The binder covers a helical surface on a DUF4258 domain-containing protein from Chitinophaga caeni, where leucines and isoleucines lie among polar and charged side chains. It is a 113-residue nanobody, with three variable loops (CDR1, CDR2 and CDR3) on a supporting framework. All structures and outcomes here are computed predictions, untested by experiment.

Target sequence: MKIIIMSIVVITCLNSGLYSQSMVQQQRIARKMMDTLGLTREKMKRIYNVNISLQELKYEARRQHTNIDSIQVLFQSIENRRDSLYRIIIADSVLFSTYKRKKVQLVSIE

Starting binder: DVQLVESGGGLVQPGGSLRLSCAASESISGISMMAWYRQGPGEQRELVAVILKGGSTVYADSVKGRFTISRDNAKNMVYLLMSNLRPEDTAVYYCNRNDFRPWGQGTQVTVSS

Numbering runs sequentially along each chain and follows no antibody scheme. Each variant is made from, and compared with, the best design so far, called the reference. At first this is the starting binder.

## Variant 1: M33W

Under the M33W variant, interaction with the target is predicted to be strongly disfavoured. Met33, in CDR1, sits in the middle of the site, among the target's Ser53, Leu54, Leu57, Arg81 and Leu85. With tryptophan there, the binder cannot be placed reliably. A flexible methionine can bend to fit between helices, where a broad, rigid ring probably lacks room.

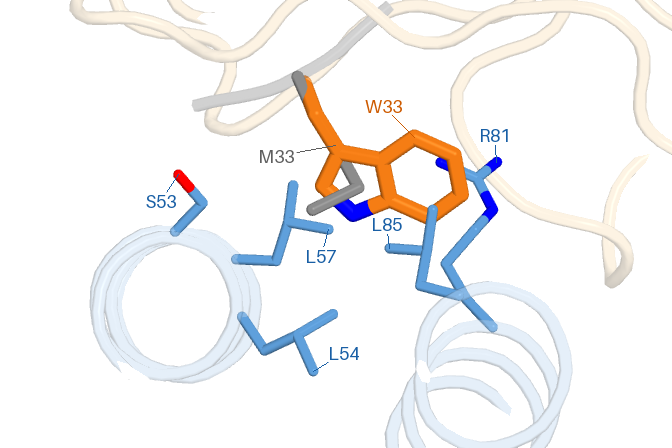
M33W laid onto the earlier design's pose, with the old side chain gray, the new one orange and target residues, including Leu54, Leu57 and Arg81, blue. The close-ups each come from a single predicted structure, whose polar contacts are dashed; only those that persist from model to model count as bonds in the text.

## Variant 2: V58D

The swap V58D is made to the binder, and predicted binding is about the same. Valine at this CDR2 position rests against the target's Leu85 and Ile88, whereas aspartate forms a salt bridge with the target's Arg46. The new charge pair seems merely to repay the lost hydrophobic contact, and Val58 stays.

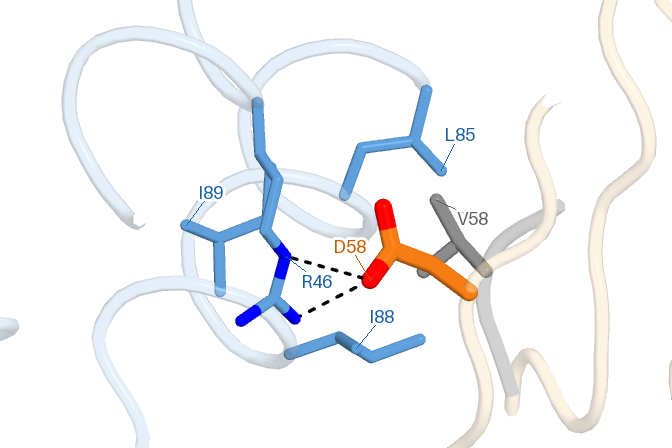
V58D with target residues Arg46, Leu85, Ile88 and Ile89.

## Variant 3: L52H and D99H

Grafting L52H and D99H onto the reference greatly loosens its modelled grip. Leu52 in CDR2 touches the target's Asn49 and Val50, while Asp99 in CDR3 makes a backbone hydrogen bond to the target's Ser77 and a salt bridge with its Arg81. The variant has no dependable pose. Histidine cannot supply aspartate's negative charge, which may matter, but the two swaps cannot be judged separately.

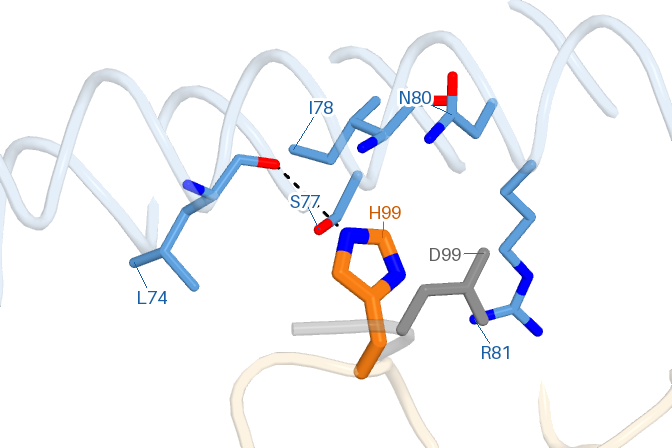
D99H with target residues including Ser77, Asn80 and Arg81.

## Variant 4: M33N

M33N, compared with the reference, is predicted to reduce affinity sharply. Again no trustworthy arrangement of the complex emerges. Asparagine is short and polar, so it is probably a poor partner for the target leucines around the binder's Met33. Excess bulk is evidently not the only way to upset this position.

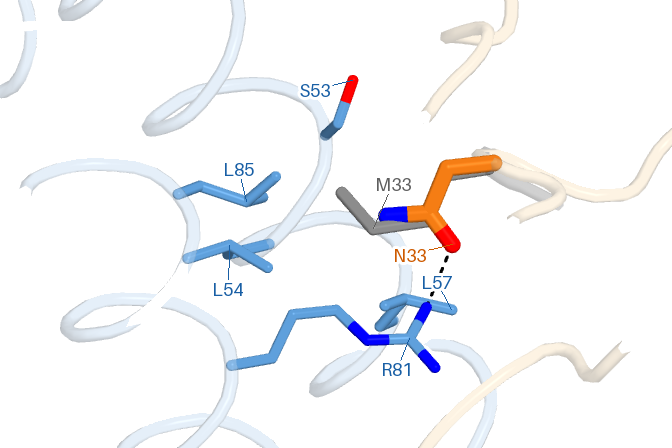
M33N with target residues Ser53, Leu54, Leu57, Arg81 and Leu85.

## Variant 5: K53Y

Modelling suggests that, with K53Y, the binder gains affinity. Lys53 in CDR2 forms a salt bridge with the target's Glu56. Tyrosine gives that up to lie against the target's Asn49 and Ile52, with backbone hydrogen bonds to its Asn49 and Ser53.

Nearby, binder Ser32 moves its hydrogen bond from target Ser53 to Glu56, and binder Ser56 gains one to target Asn49. An exposed salt bridge is often worth little because water competes for both charges, so ring packing and new hydrogen bonds plausibly outweigh it. This variant becomes the reference.

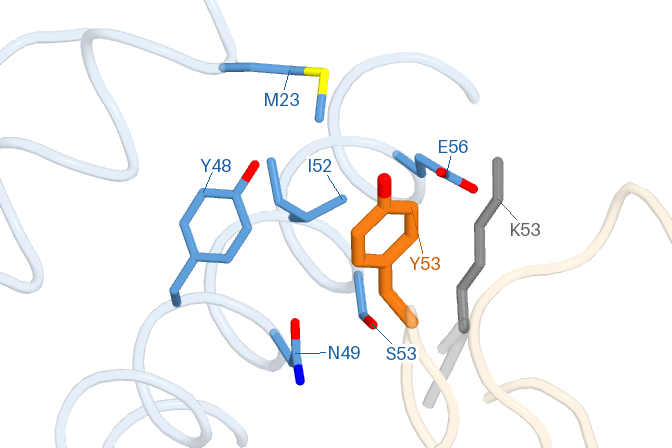
K53Y, with the old binder laid onto the new pose, near target residues Asn49, Ile52, Ser53 and Glu56.

## Variant 6: D99P and F100W

With D99P and F100W together, interaction with the target is predicted to be favoured. In CDR3, Asp99's hydrogen bond and salt bridge give way to a proline nestled against the target's Ser77, Ile78 and Arg81. Phe100 in the reference touches the target's Leu74 and Ile78, and the larger tryptophan extends that coverage to Leu57, Glu60 and Ala61.

The target's Arg81 also finds new hydrogen bonds, to the binder's Asn96 and the backbone of its Arg97. The loop appears to bury more hydrophobic surface while still satisfying that arginine. Neither swap can be credited alone, and both enter the reference.

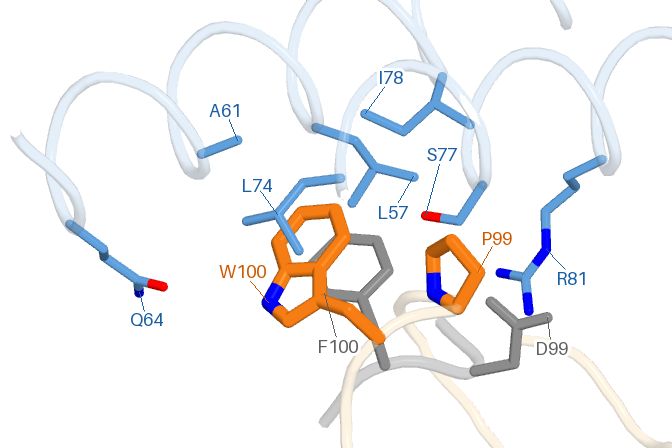
D99P and F100W with target residues including Leu57, Ala61, Leu74, Ile78 and Arg81.

## Variant 7: M33V

The binder receives M33V, and the predicted outcome is a decline in binding. Met33 now contacts the target's Ser53, Leu54 and Arg81. Valine keeps Ser53 and picks up Leu57 but misses Leu54 and Arg81. Hydrophobicity alone seems insufficient here, and the short, branched side chain probably lacks methionine's reach.

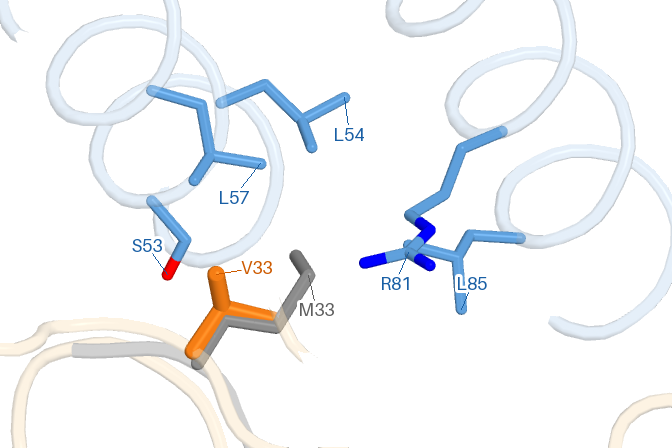
M33V with target residues Ser53, Leu54, Leu57, Arg81 and Leu85.

## Variant 8: V58E

Adding V58E to the reference improves its computed grip on the target. Binder Val58 lies against the target's Leu85, Ile88 and Ile89. Glutamate holds on to Ile89 while forming a salt bridge with the target's Arg46, and framework Leu47 gains contact with target Leu85.

Glutamate is one methylene longer than the aspartate tried earlier, which may let it pair its charge and still pack, although the reference has also changed since then. The gain comes despite binder Lys64 now lying near the similarly charged Arg46. V58E is carried forward.

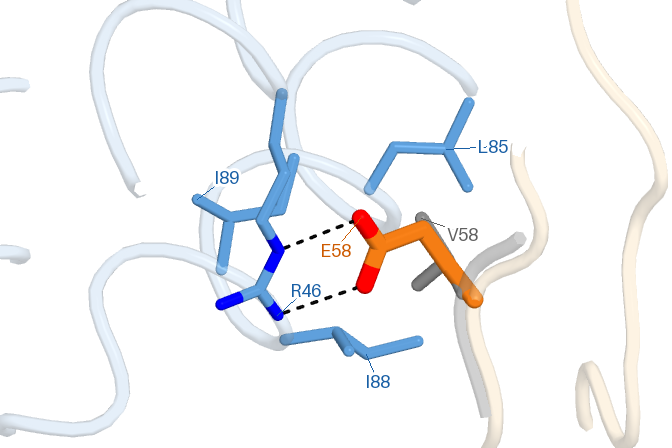
V58E with target residues Arg46, Leu85, Ile88 and Ile89.

## Variant 9: S56A

S56A is expected to roughly preserve affinity. Ser56 in CDR2 hydrogen-bonds to the target's Asn49. Alanine, lacking the hydroxyl, simply touches that residue, and binder Tyr53 loses contact with it. The hydrogen bond appears to add little, and the reference is unchanged.

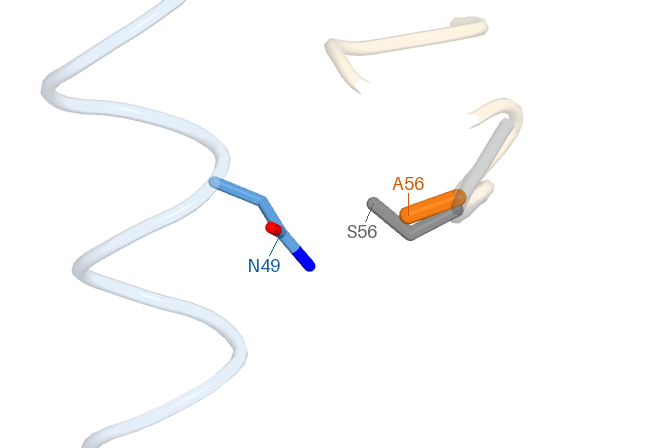
S56A with target residue Asn49.

## Variant 10: W100T

Modelling indicates that W100T costs the binder affinity. Binder Trp100 spans the target's Leu57, Glu60, Ala61, Leu74 and Ile78, of which threonine reaches only Leu74. A small, partly polar side chain probably leaves too much of this mostly hydrophobic patch uncovered.

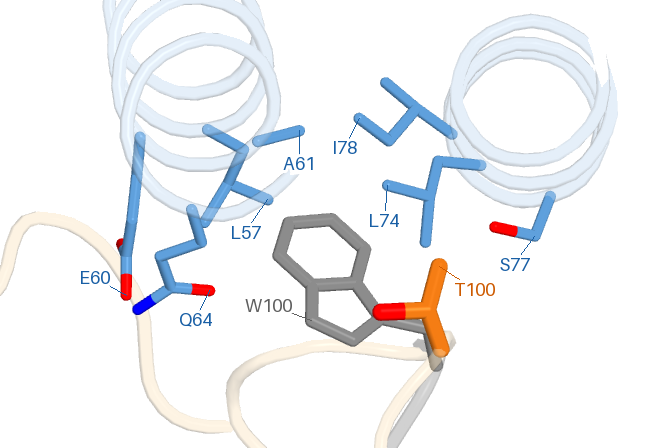
W100T with target residues including Leu57, Ala61, Leu74 and Ile78.

## Variant 11: L52I and R101Y

Under L52I and R101Y, the predicted interaction is essentially unaffected. Binder Leu52 touches the target's Val50, and isoleucine adds its Asn49 and Ser53. In CDR3, Arg101 only grazes the target's Glu60 and Gln64, while tyrosine hydrogen-bonds to Gln64. Added contacts need not add stability, perhaps because these polar groups are already well served by water. Neither swap is kept.

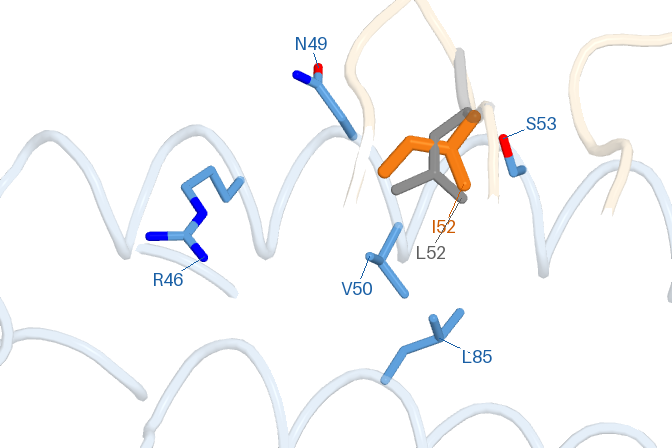
L52I with target residues including Asn49, Val50 and Ser53.

## Variant 12: W100Y

The swap W100Y is made, with little change in predicted binding. Tyrosine retains tryptophan's contacts with the target's Ala61, Leu74 and Ile78, though not Leu57 or Glu60. Set beside threonine, this suggests that an aromatic side chain reaching across the patch does most of what is needed. Trp100 stays in the reference.

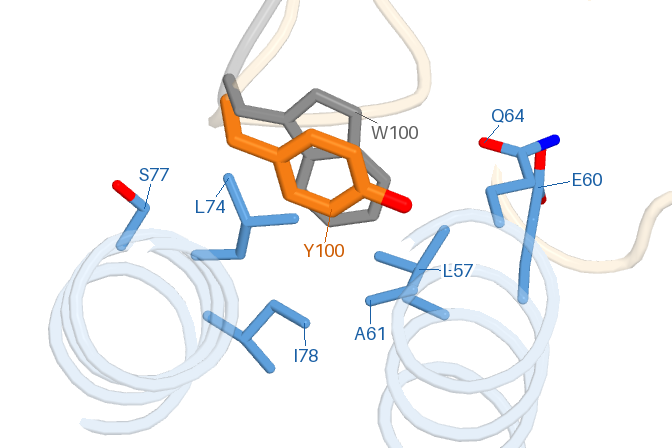
W100Y with target residues including Leu57, Ala61, Leu74 and Ile78.

## Variant 13: L52E and R97K

Introducing L52E and R97K greatly weakens the binder's modelled grip. In CDR3, lysine reproduces Arg97's salt bridge with target Glu60 and its backbone hydrogen bond to target Arg81. Glutamate at binder position 52 still touches target Val50 and adds Asn49, but its neighbour Tyr53 loses its hold on the target's Asn49, Ile52 and Ser53.

A charge placed against a valine, unsettling CDR2, is a plausible cause. Since neither swap is tested alone, that remains an inference.

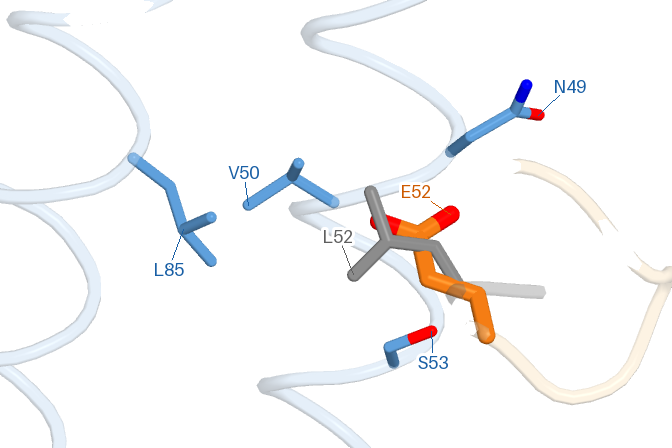
L52E with target residues Asn49, Val50, Ser53 and Leu85.

## Variant 14: W100V

Relative to the reference, W100V is predicted to reduce affinity. Valine loses the whole patch that tryptophan covers and touches only the target's Val73. It resembles threonine in shape but is nonpolar, so their shared decline points to insufficient size more than to polarity.

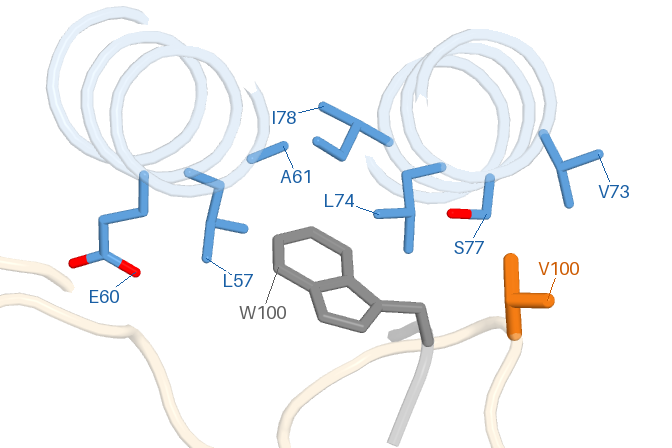
W100V with target residues including Leu57, Val73, Leu74 and Ile78.

## Variant 15: P99W and W100F

Modelling suggests that, with P99W and W100F, the binder suffers a large loss of affinity. Tryptophan at 99 keeps proline's target partners Ser77, Ile78 and Arg81, adds Leu57 and hydrogen-bonds to the Ser77 backbone. Phenylalanine at 100 retains only target Leu74, and binder Met33 loses target Leu54.

Phenylalanine also reached target Ile78 in an earlier reference, so its bulky new neighbour may be displacing it. The share of each swap is unresolved.

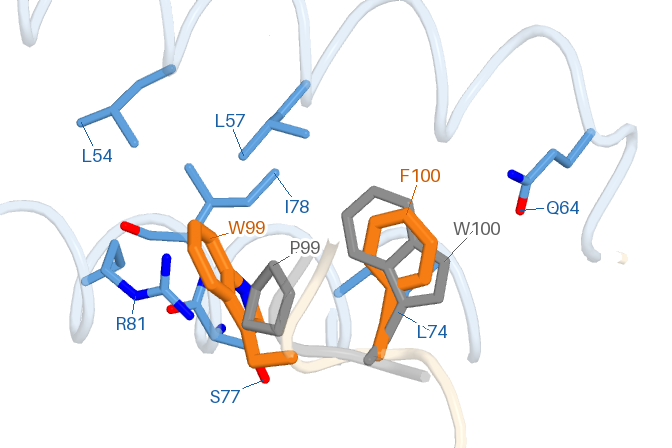
P99W and W100F with target residues including Leu57, Leu74, Ser77, Ile78 and Arg81.

## Variant 16: P99S

Under P99S, interaction with the target is predicted to be disfavoured. Serine stays against the target's Ser77 and hydrogen-bonds to its backbone, but gives up proline's contacts with Ile78 and Arg81. Proline's ring offers nonpolar surface and restricts the loop's backbone, and either property may be worth more than the new bond.

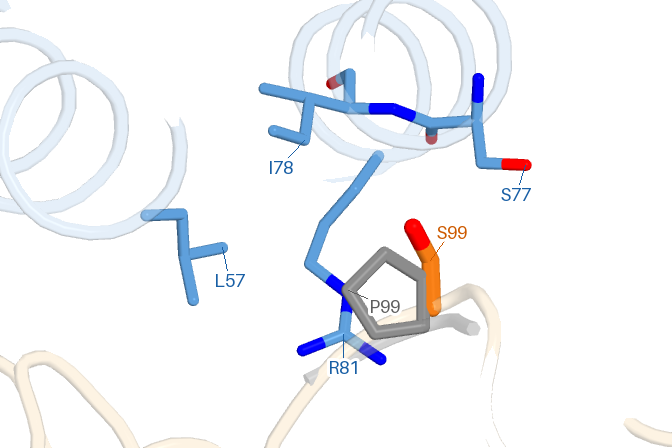
P99S with target residues Leu57, Ser77, Ile78 and Arg81.

## Variant 17: G30S and N98Q

The binder takes on G30S and N98Q, and computed binding stays about level. Gly30 in CDR1 just brushes the target's Glu56, and serine finds no lasting partner. Asn98 in CDR3 has only glancing contacts, whereas the longer glutamine hydrogen-bonds to the target's Glu60 and Gln64. These bonds may be offset by the cost of shedding water or by small shifts elsewhere. The reference stands.

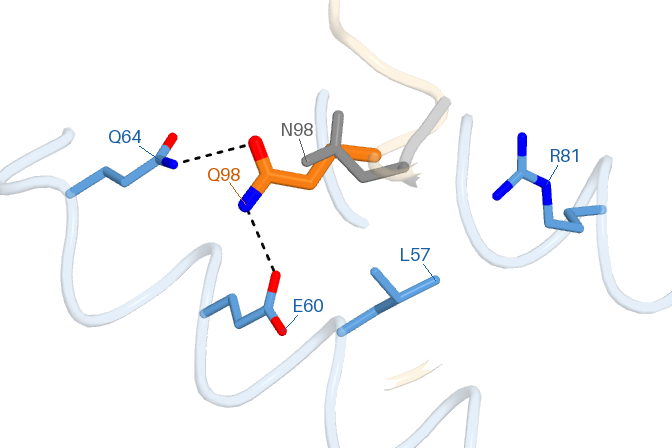
N98Q with target residues Leu57, Glu60, Gln64 and Arg81.

## Variant 18: L52A

L52A, compared with the reference, is predicted to leave affinity much as it is. Alanine gives up leucine's contact with the target's Val50 and only skims its Asn49 and Ser53. Binder Arg97 also loses its salt bridge with target Glu60, while binder Met33 and Tyr53 gain contact with target Leu85 and Met23, respectively. Either the lost contacts matter little or the gains compensate. The swap is not kept.

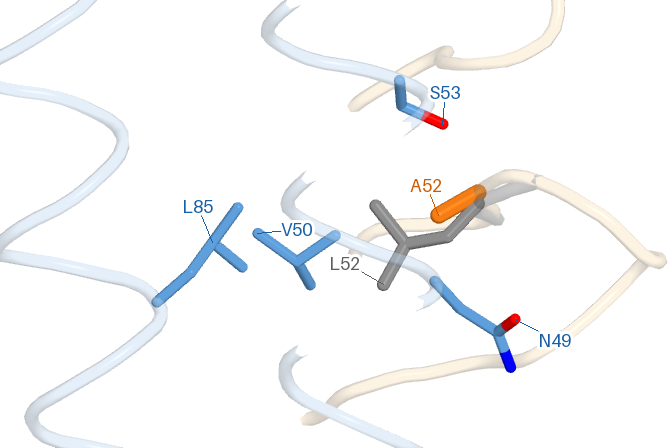
L52A with target residues Asn49, Val50, Ser53 and Leu85.

## The final design and what the target favours

The best design overall carries K53Y, V58E, D99P and F100W. It is predicted to bind far better than the starting binder, and its interface is modelled with confidence.

Final binder: DVQLVESGGGLVQPGGSLRLSCAASESISGISMMAWYRQGPGEQRELVAVILYGGSTEYADSVKGRFTISRDNAKNMVYLLMSNLRPEDTAVYYCNRNPWRPWGQGTQVTVSS

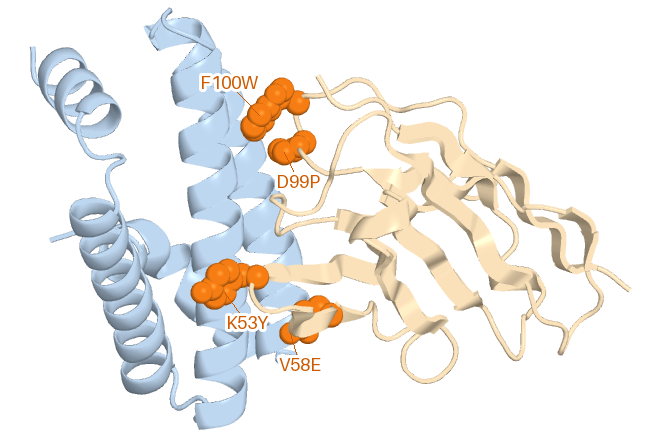
The whole final complex, with the target pale blue, the binder pale orange and the side chains changed by K53Y, V58E, D99P and F100W as orange spheres.

The predictions favour a binder that fits the target's hydrophobic patches closely. At binder position 33, long, flexible methionine does better than bulky, short or polar replacements. Position 100 favours a large aromatic, tryptophan or tyrosine, over the target's Ala61, Leu74 and Ile78. Beside it, proline at 99 does better than serine, while binder Tyr37, Asn96 and Arg97 supply hydrogen bonds to the target's Arg81.

In CDR2, the predictions favour tyrosine at 53, against the target's Ile52, and glutamate at 58, reaching both its Arg46 and Ile89. Binder position 52 accepts nonpolar side chains of different sizes. Histidine or glutamate there, and histidine or tryptophan at 99, are suspect, though each appears only in a double swap. Extra hydrogen bonds to the target's Gln64 bring no clear predicted gain. The clearest things to avoid are replacing the binder's Met33, shrinking its residue 100 to a small side chain, and trading the packing of its Pro99 for a hydrogen bond.